# Antibody substitutions at the interface with HypA/HybF

The target was HypA/HybF, a hydrogenase nickel incorporation protein from Bacillota. The modelled site spanned the end of a helix, neighbouring strands and the C-terminal tail, a surface rich in acidic side chains.

Target sequence: MHDTHLIEKIYQSIVTLCKQNSIVKINEINIEVDEGSHIDGPHLLSHLKDRDSEMFGDWTVINVERKPYAKLTAVIKSIDGDGCE

Starting antibody Fv: VH: EVQLLESGGGLVQPGGSLRLSCAASGFTFSGKSMSWVRQAPGKGLEWVSSIDHNDGSTYYADSVKGRFTISRDNSKNTLYLQMNSLRAEDTAVYYCARVNRSIPGNYFTIDVWGQGTTVTVSS VL: QAVLTQPASLSASPGASASLTCTLRSGISVGDYYIYWYQQKPGSPPQYLLRYLTDSSKQQGSGVPSRFSGSKDASANAGILLISGLQSEDEADYYCMISQNFRAVFGGGTKLTVL

This is the structural model for those sequences.
Amino acid sequence: MHDTHLIEKIYQSIVTLCKQNSIVKINEINIEVDEGSHIDGPHLLSHLKDRDSEMFGDWTVINVERKPYAKLTAVIKSIDGDGCE
Amino acid sequence: EVQLLESGGGLVQPGGSLRLSCAASGFTFSGKSMSWVRQAPGKGLEWVSSIDHNDGSTYYADSVKGRFTISRDNSKNTLYLQMNSLRAEDTAVYYCARVNRSIPGNYFTIDVWGQGTTVTVSS
Amino acid sequence: QAVLTQPASLSASPGASASLTCTLRSGISVGDYYIYWYQQKPGSPPQYLLRYLTDSSKQQGSGVPSRFSGSKDASANAGILLISGLQSEDEADYYCMISQNFRAVFGGGTKLTVL
């Protein structure tokens, strides 16, 4: 529950980047989170699929690294994804 | 299965023109950026051109800029390379390549290659 | 000076390891780039092996054995492809590549011979 705010920030950042770059399906995400976060790849993917099951799915790989960031901080390092049909 | 199949290679005189085609199958073509890479006989790989899926922006190596034009027809799942003012140094195998774009930063990974089509520029 | 420099050839024994280097020219830093690696066997198109930026930002190509791995030597300004447990089938040409802003540059390639 206490990761819900960070997960929502991560999701909104992903949506913004994808809109700007015409990405509708995500194959891989590399993300850094603050050292106090308990977010991991499977946990984050589950929440992202709940929000958008077409953009995220079992094909999506999420790699998470911890960095000495301020509390509730995440940095999206890269997104690999596909555009529209 | 993902496949890229090049065609349109051949023998052409210096100053001539050729149009290469690359038929794509097994993936959503319109959703992927695409590239051409060439390899002169006995030489290494040289990136030639890319076209971005997002806005159709095109990019060229300095060696071909002004002479080559990359394009795509998403309704036909086909990538093209129009090559004009051909020179002997353009002699190579030309590979069609699928690109996975990474954002932010606009880096790209060439993850699928075609079998290549041979262009020979000789008098 | 070439943007990426690779030694022309390298030999190693079956079962040993090979360490292939890709050195960036002065003025650009290996820490700032994904280093991409491609394998090409005679008569065949290249195949994507992997990319490496950091241990947390890397990708193995589909079907590429885990004995292929990437790293960097910051003091040499170089990307490294490590092939452990060398097999005769690993004899091939290996190219490094960097990309930025929809452009790409390949190294000259290293011919790996497995003796």

All structures and outcomes were computed rather than measured, so each statement about binding is a prediction drawn from a modelled interface. The prefixes H: and L: mark the antibody's heavy and light chains, each numbered sequentially, and residues without a prefix belong to the target.

In the starting model, H:Ile103 in CDR-H3 nestled among Leu17, Asn21, Ile23 and Ile79, while H:Arg101 and H:Ser102 hydrogen-bonded to Asn21 and Asp80, respectively. CDR-H1 followed the tail from Asp82 to Glu85, CDR-H2 met Asn21 and Ser22, and the light chain reached Glu28, Glu65 and Asp80. Each mutant was built on and compared with the incumbent, the best design up to that point.

## H:p.Asn54Gln/H:p.Asn106Gln

Lengthening both asparagines to glutamine weakened predicted binding. H:Asn54 in CDR-H2 had rested against Asn21 and hydrogen-bonded to Ser22, whereas H:Asn106 only grazed Asn21. An extra methylene may have displaced a useful amide, but the mutant could not be positioned reliably enough to tell.

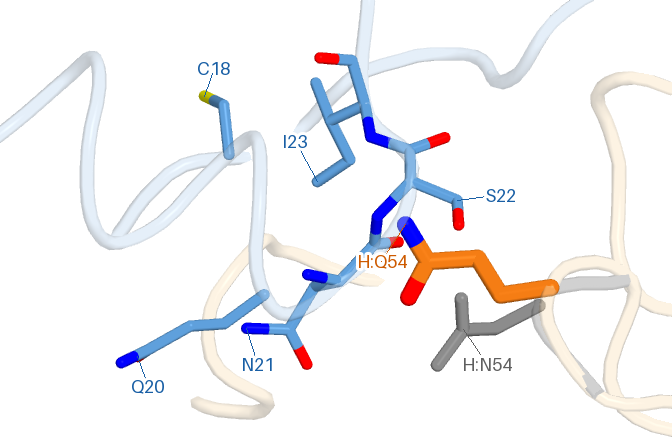
H:p.Asn54Gln overlaid on the earlier pose near Asn21 and Ser22, with the old side chain gray, the new one orange and target residues blue. In every panel, a dashed line is a polar contact in that particular model; a bond that most other predictions lack is treated as absent in the text.

## H:p.Ile103Pro/H:p.Pro104Lys

With proline and lysine at these CDR-H3 positions, predicted affinity was lower. H:Ile103 had paired its backbone with that of Ile79, while H:Pro104 made only glancing contact. The new geometry was uncertain, although proline's constrained ring and missing amide hydrogen could disturb such pairing.

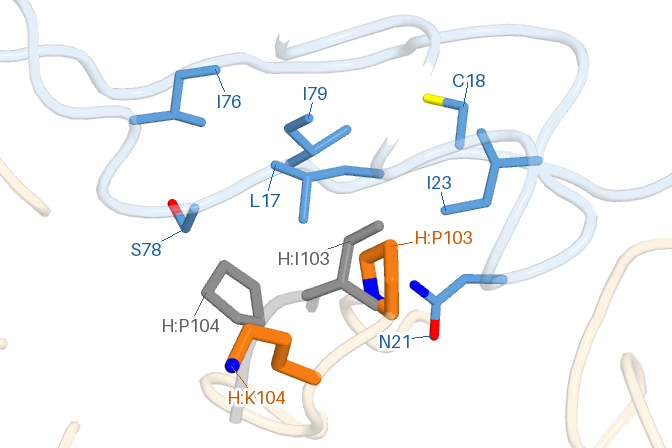
H:p.Ile103Pro/H:p.Pro104Lys overlaid on the earlier pose beside Leu17, Ile23, Ile76 and Ile79.

## H:p.His53Phe/L:p.Ser56Phe

Placing phenylalanine in both CDR-H2 and CDR-L2 made predicted binding much stronger, and this mutant became the incumbent. H:His53 had hydrogen-bonded to the Ser22 backbone; H:Phe53 instead lay against Ser22, Asp82 and Gly83. L:Phe56 gave up the serine's hydrogen bond to Glu65 but stayed in contact with it. Elsewhere, L:Tyr34 and L:Ser57 gained hydrogen bonds to Asn30.

Covering surface with a ring can evidently compensate for a lost hydrogen bond, perhaps because exposed polar groups can bond to water instead. The two substitutions' shares could not be separated.

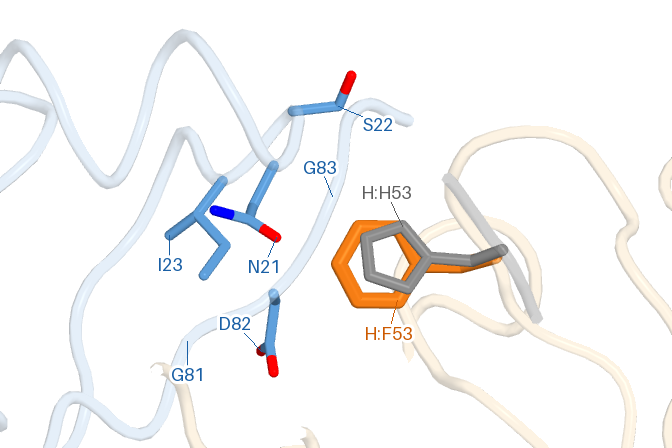
H:p.His53Phe with target residues Ser22, Asp82 and Gly83.

## H:p.Phe53Leu/L:p.Arg51Met

The modelled interface deteriorated sharply with this leucine and methionine pair. In the incumbent, framework residue L:Arg51 formed salt bridges with Glu28 and Asp80, which neutral methionine cannot do, and H:Phe53 offered a flat face that leucine lacks. Either loss could have mattered, but no dependable structure emerged.

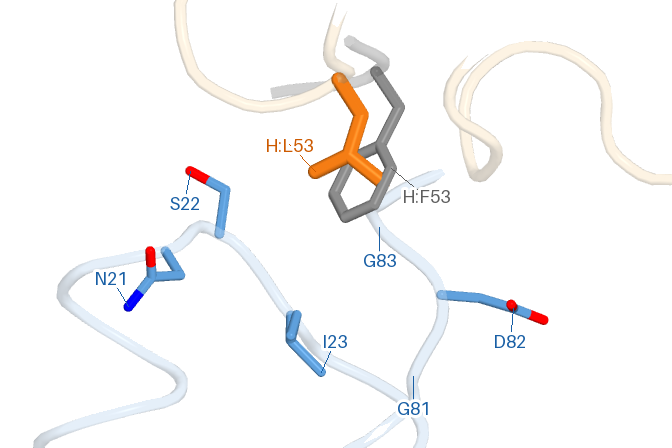
H:p.Phe53Leu beside Ser22, Asp82 and Gly83.

## H:p.Gly31Ala/H:p.Lys32His

Alanine and histidine in CDR-H1 were predicted to impair binding severely. H:Gly31 had shared a backbone hydrogen bond with Gly83, and H:Lys32 a salt bridge with Asp82. The mutant's placement was unresolved; plausibly, the added methyl hindered close approach, or the mostly neutral histidine served Asp82 poorly.

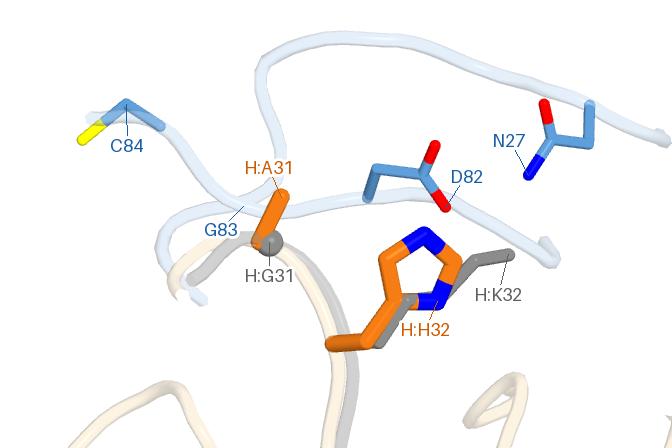
H:p.Gly31Ala/H:p.Lys32His near Asp82, Gly83 and Cys84.

## H:p.Arg101Glu/H:p.Ile103Val

Predicted affinity was far lower with glutamate and valine in CDR-H3. The incumbent's H:Arg101 hydrogen-bonded to the Asn21 backbone and, through its own backbone, to Gly81. Reversing its charge near Asp80 and Asp82 may have caused repulsion, while valine offered less hydrophobic bulk. The model was too uncertain to confirm either idea.

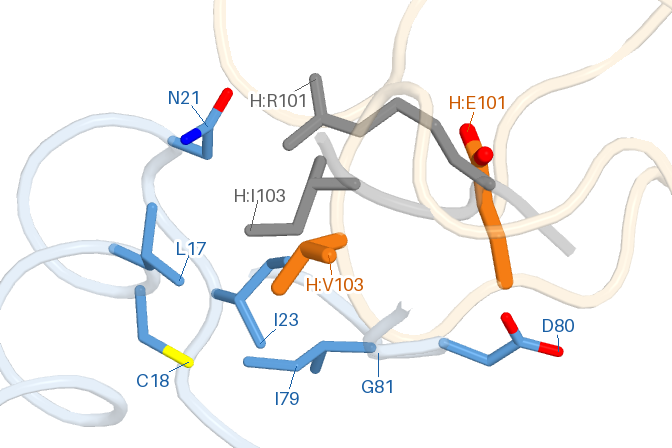
H:p.Arg101Glu/H:p.Ile103Val superimposed on the earlier pose near Asn21, Ile79 and Gly81.

## H:p.Arg101Tyr/H:p.Ile103Gly

Tyrosine and glycine at the same positions gave much weaker predicted binding. No trustworthy arrangement was obtained. Chemically, tyrosine removed a positive charge and glycine removed the entire side chain that had reached Leu17, Ile23 and Ile79, so both were plausible causes.

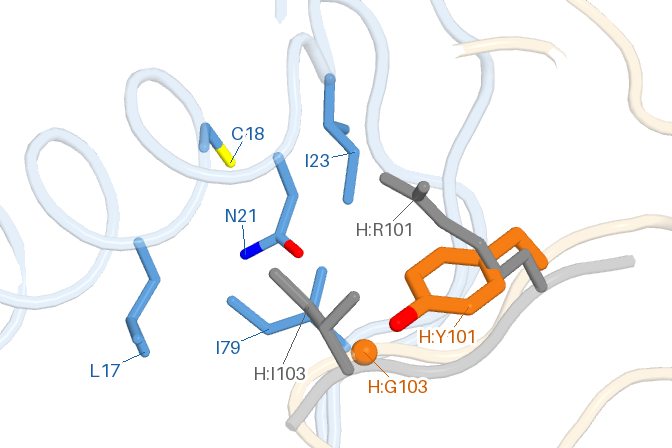
H:p.Arg101Tyr/H:p.Ile103Gly with Leu17, Asn21, Ile23 and Ile79.

## H:p.Ser102Asp/H:p.Ile103Leu/L:p.Lys58Arg

Introducing aspartate, leucine and arginine together greatly lowered predicted affinity. H:Ser102 had hydrogen-bonded to Asp80, so aspartate probably set like charges side by side. Leucine also changed the branching at the hydrophobic patch, whereas L:Lys58 had merely brushed Asn63. The new contacts could not be assigned.

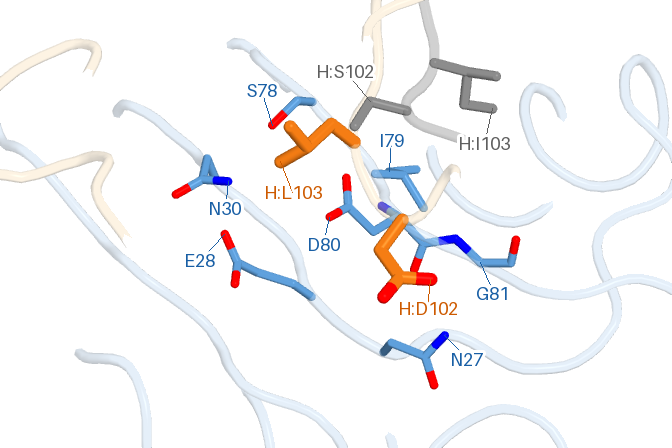
H:p.Ser102Asp/H:p.Ile103Leu overlaid on the earlier pose beside Ser78, Ile79 and Asp80.

## H:p.Ser30Arg/H:p.Gly31His/H:p.Ser102Leu

Enlarging these small residues to arginine, histidine and leucine was predicted to impair binding greatly. H:Ser30 and H:Gly31 had hydrogen-bonded to the tail's backbone at Cys84 and Gly83. Bulk may have crowded that approach, and leucine had no hydroxyl for Asp80, though the complex was too poorly defined to show this.

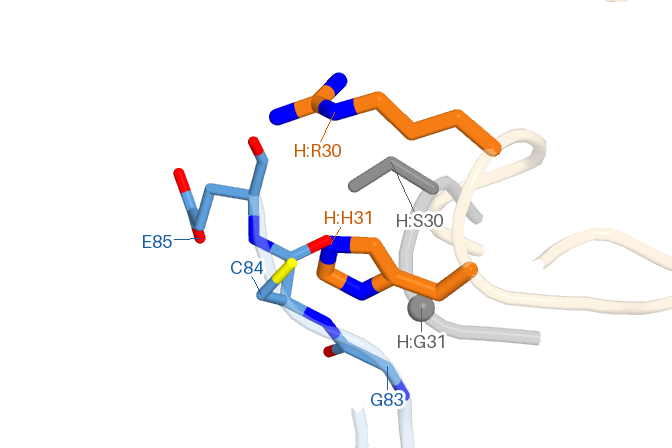
H:p.Ser30Arg/H:p.Gly31His alongside Gly83, Cys84 and Glu85.

## H:p.Asn54Tyr/H:p.Asn106Ile

When the asparagines became tyrosine and isoleucine, the modelled interface deteriorated markedly. H:Asn54 had hydrogen-bonded to Ser22, with H:Asn106 on the fringe of the site. As with the glutamine pair, the mutant could not be placed with confidence. A compact polar residue may fit best beside Ser22.

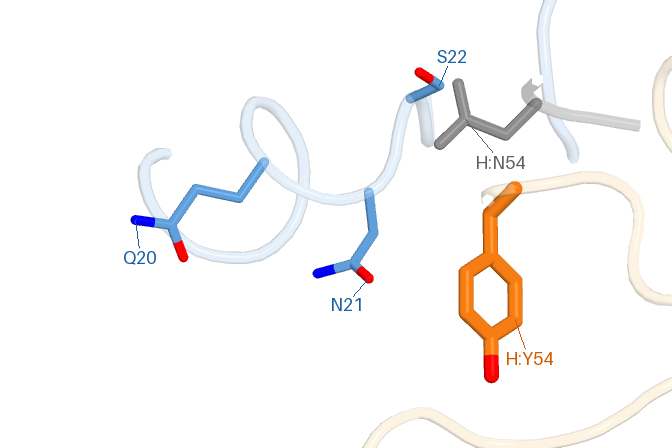
H:p.Asn54Tyr near Gln20, Asn21 and Ser22.

## H:p.Val99Ala/H:p.Asn100Val

Alanine and valine at the start of CDR-H3 were predicted to improve binding, and both were carried forward. H:Asn100 had only skimmed Asn27 and Asp82, whereas H:Val100 settled against Asp80. Neither H:Val99 nor H:Ala99 touched the target consistently. The gain may have come from the new contact, an indirect effect on loop shape, or both.

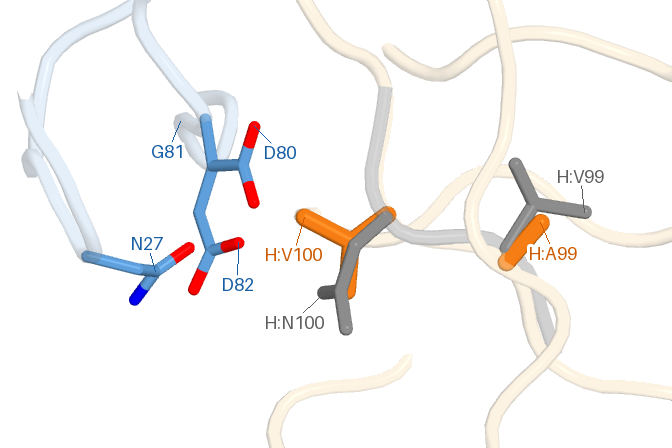
H:p.Val99Ala/H:p.Asn100Val with Asn27, Asp80 and Asp82.

## H:p.Asn54Asp/H:p.Val100Tyr/H:p.Ile103Phe

This combination of aspartate, tyrosine and phenylalanine left predicted binding much weaker. H:Tyr100 lost the valine's contact with Asp80, and H:Phe53 no longer leaned on Asp82. However, H:Asp54 kept the Ser22 hydrogen bond, H:Phe103 retained the isoleucine's partners and added Cys18, and L:Tyr34 gained a bond to Ser78. The contacts alone did not explain so large a decline; crowding or the added negative charge might have contributed.

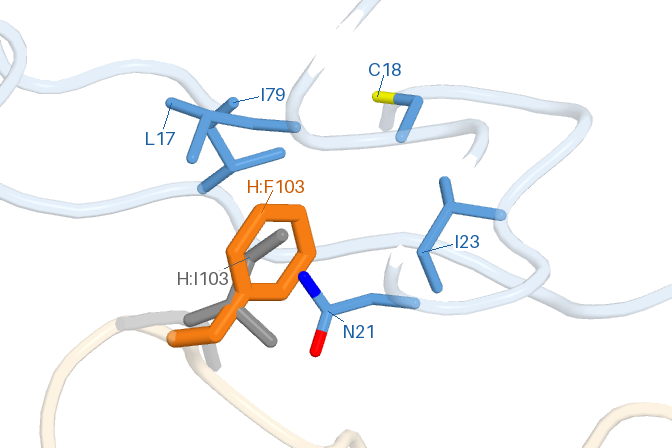
H:p.Ile103Phe among Leu17, Cys18, Asn21, Ile23 and Ile79.

## H:p.Phe53Thr/H:p.Arg101Thr

Threonine at both positions gave far lower predicted affinity. So short a side chain probably could neither cover Ser22, Asp82 and Gly83 as H:Phe53 had, nor reach Asn21 as H:Arg101 had. That reading rested on the incumbent's contacts, because the mutant's orientation remained doubtful.

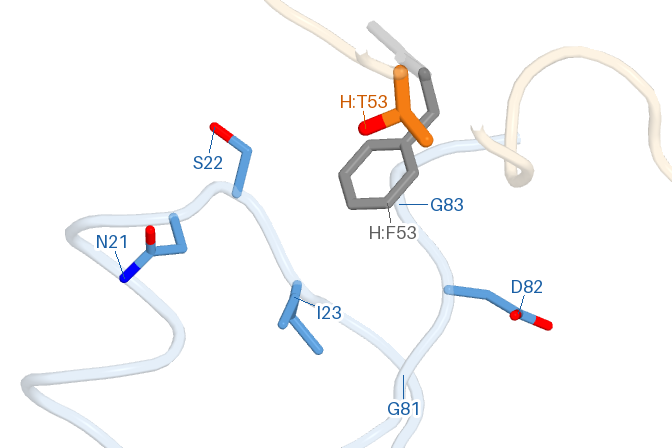
H:p.Phe53Thr next to Ser22, Asp82 and Gly83.

## H:p.Ser30Gly/H:p.Asn106Tyr

Predicted binding was weaker with glycine in CDR-H1 and tyrosine in CDR-H3. H:Gly30 lost the serine's hydrogen bond to the Cys84 backbone. H:Tyr106 gained one to Asn21, and H:Asn54 also came into contact with that residue. These additions apparently did not offset a looser hold on the tail or a more flexible loop.

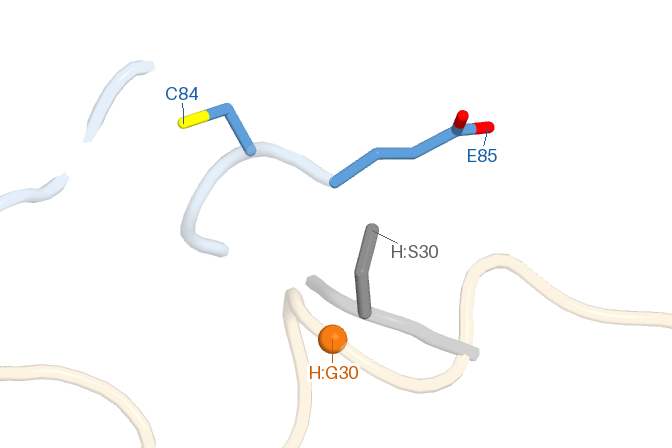
H:p.Ser30Gly beside Cys84 and Glu85.

## H:p.Val100His/H:p.Arg101Thr

With adjacent histidine and threonine in CDR-H3, the modelled interface deteriorated greatly. H:His100 stayed against Asp80 and added a hydrogen bond to it, but H:Thr101 lost the arginine's bonds to Asn21 and Gly81. The bond from L:Gln59 to Glu28 also disappeared. Losing arginine seemed the likelier cause, consistent with its other replacements, although none was tested alone.

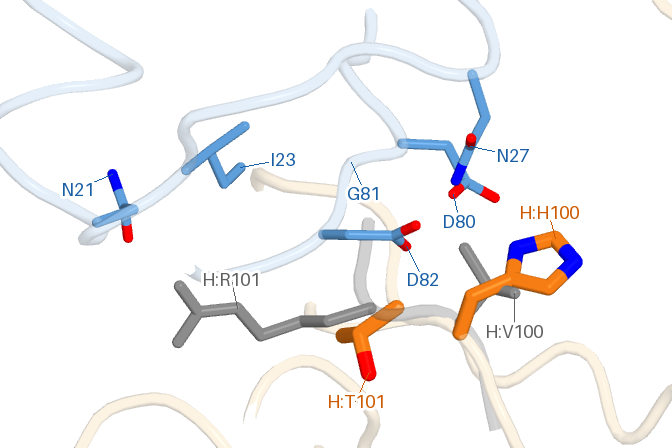
H:p.Val100His/H:p.Arg101Thr near Asn21, Asp80 and Gly81.

## H:p.Thr28Tyr/H:p.Ile103Trp

Tyrosine and tryptophan here were predicted to impair binding substantially. H:Trp103 kept the backbone bond to Ile79 and reached Ile76, but no longer nestled against Ile23 and Ile79. H:Tyr28 extended the threonine's Glu85 contact to Cys84 and bonded to the Glu85 backbone. Meanwhile, H:Ser30 traded its Cys84 hydrogen bond for contact with Glu85, and L:Ser57 lost its bond to Asn30. The large rings may have shifted the fit across both chains.

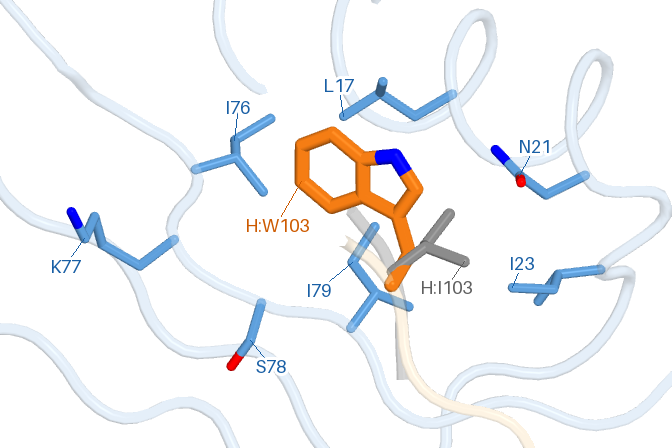
H:p.Ile103Trp with Leu17, Ile23, Ile76 and Ile79.

## H:p.Ser102Thr/L:p.Arg51Lys/L:p.Ser57Phe

Threonine, lysine and phenylalanine together gave higher predicted affinity, making this mutant the incumbent. H:Thr102 preserved the hydrogen bond to Asp80, and L:Lys51 the salt bridges to Glu28 and Asp80. L:Phe57 exchanged a hydrogen bond to Asn30 for broad contact across the strands, covering Asn30 to Glu32, Asn63 to Glu65, and Lys77.

Elsewhere, H:Arg101 gained a hydrogen bond to Asn21 and L:Tyr34 one to Ser78, while L:Gln59 lost its bond to Glu28. The ring's coverage was an appealing explanation, but the conservative substitutions may also have helped.

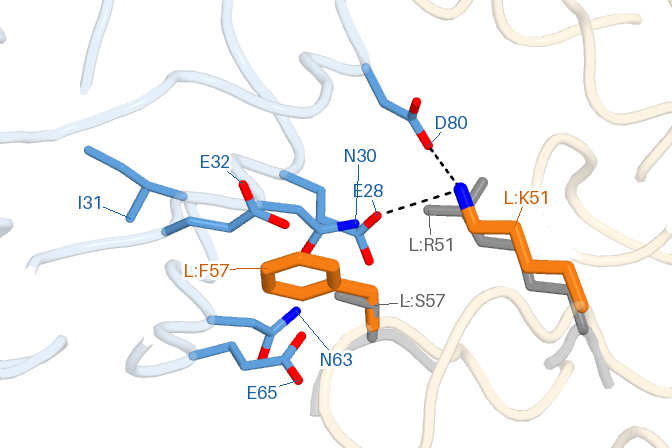
L:p.Arg51Lys/L:p.Ser57Phe facing Glu28, Asn30, Glu65 and Asp80.

## H:p.Lys32His/H:p.Thr102Ser/L:p.Phe57Val

Histidine, a return to serine, and valine made predicted binding far weaker. H:His32 replaced the Asp82 salt bridge with a hydrogen bond, and L:Val57 reached only Asn30, while H:Ser102 still bonded to Asp80. Close contact of H:Phe53 with Asp82 and of H:Asn54 with Ser22 diminished, and L:Tyr34 lost its Asn30 bond. Reduced charge pairing and strand coverage probably both contributed.

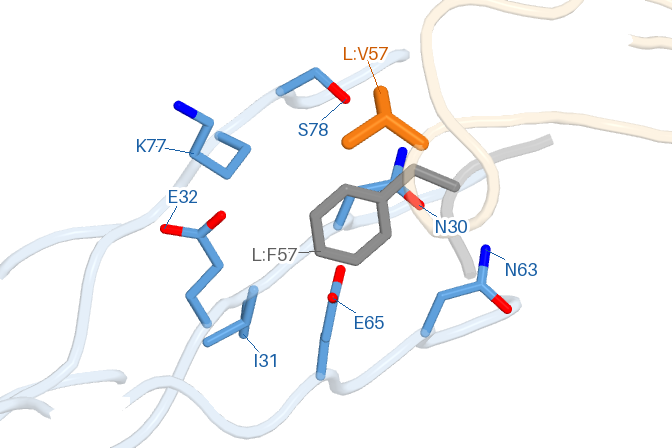
L:p.Phe57Val near Asn30, Glu32, Asn63, Glu65 and Lys77.

## The final design

The best design overall carried H:p.His53Phe/H:p.Val99Ala/H:p.Asn100Val/H:p.Ser102Thr/L:p.Arg51Lys/L:p.Ser56Phe/L:p.Ser57Phe. Its predicted binding was much stronger than that of the starting Fv, and its interface was modelled with confidence.

Final sequence: VH: EVQLLESGGGLVQPGGSLRLSCAASGFTFSGKSMSWVRQAPGKGLEWVSSIDFNDGSTYYADSVKGRFTISRDNSKNTLYLQMNSLRAEDTAVYYCARAVRTIPGNYFTIDVWGQGTTVTVSS VL: QAVLTQPASLSASPGASASLTCTLRSGISVGDYYIYWYQQKPGSPPQYLLKYLTDFFKQQGSGVPSRFSGSKDASANAGILLISGLQSEDEADYYCMISQNFRAVFGGGTKLTVL

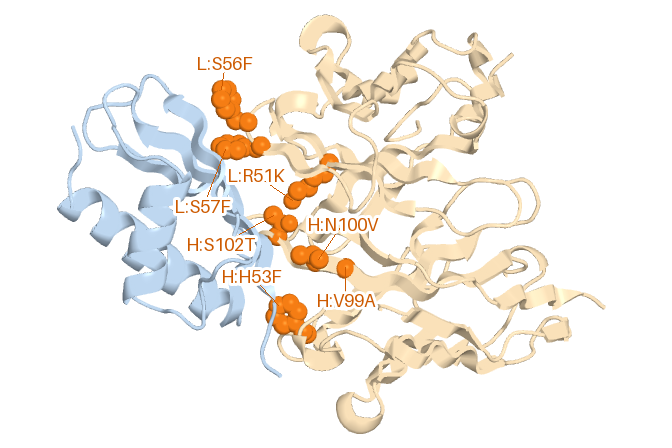
The whole final complex, with the target pale blue, the antibody pale orange and side chains that differ from the start as orange spheres.

## What this target wants from a binder

Because substitutions came in groups, preferences at individual positions remain inferences. In CDR-H3, the predictions favored a medium-sized branched hydrophobe, H:Ile103, against Leu17, Ile23 and Ile79. Beside it, they favored the long, positive H:Arg101 reaching Asn21, with compact H:Val100 and the small hydroxyl-bearing H:Thr102 at Asp80.

Around that centre, the preferred models matched acids with positive charges: H:Lys32 at Asp82, and L:Lys51 or L:Arg51 at Glu28 and Asp80. Small H:Ser30 and H:Gly31 followed the tail's backbone, while H:Asn54 and L:Tyr34 supplied hydrogen bonds. Aromatic rings suited H:Phe53 between Ser22 and the tail, and L:Phe56 and L:Phe57 over the strands.

The predictions argued against removing those positive charges, adding carboxylates near the acidic surface, crowding the tail, or reshaping H:Ile103. They also discouraged trading established contacts for new ones, since several mutants gained a hydrogen bond yet had lower predicted affinity.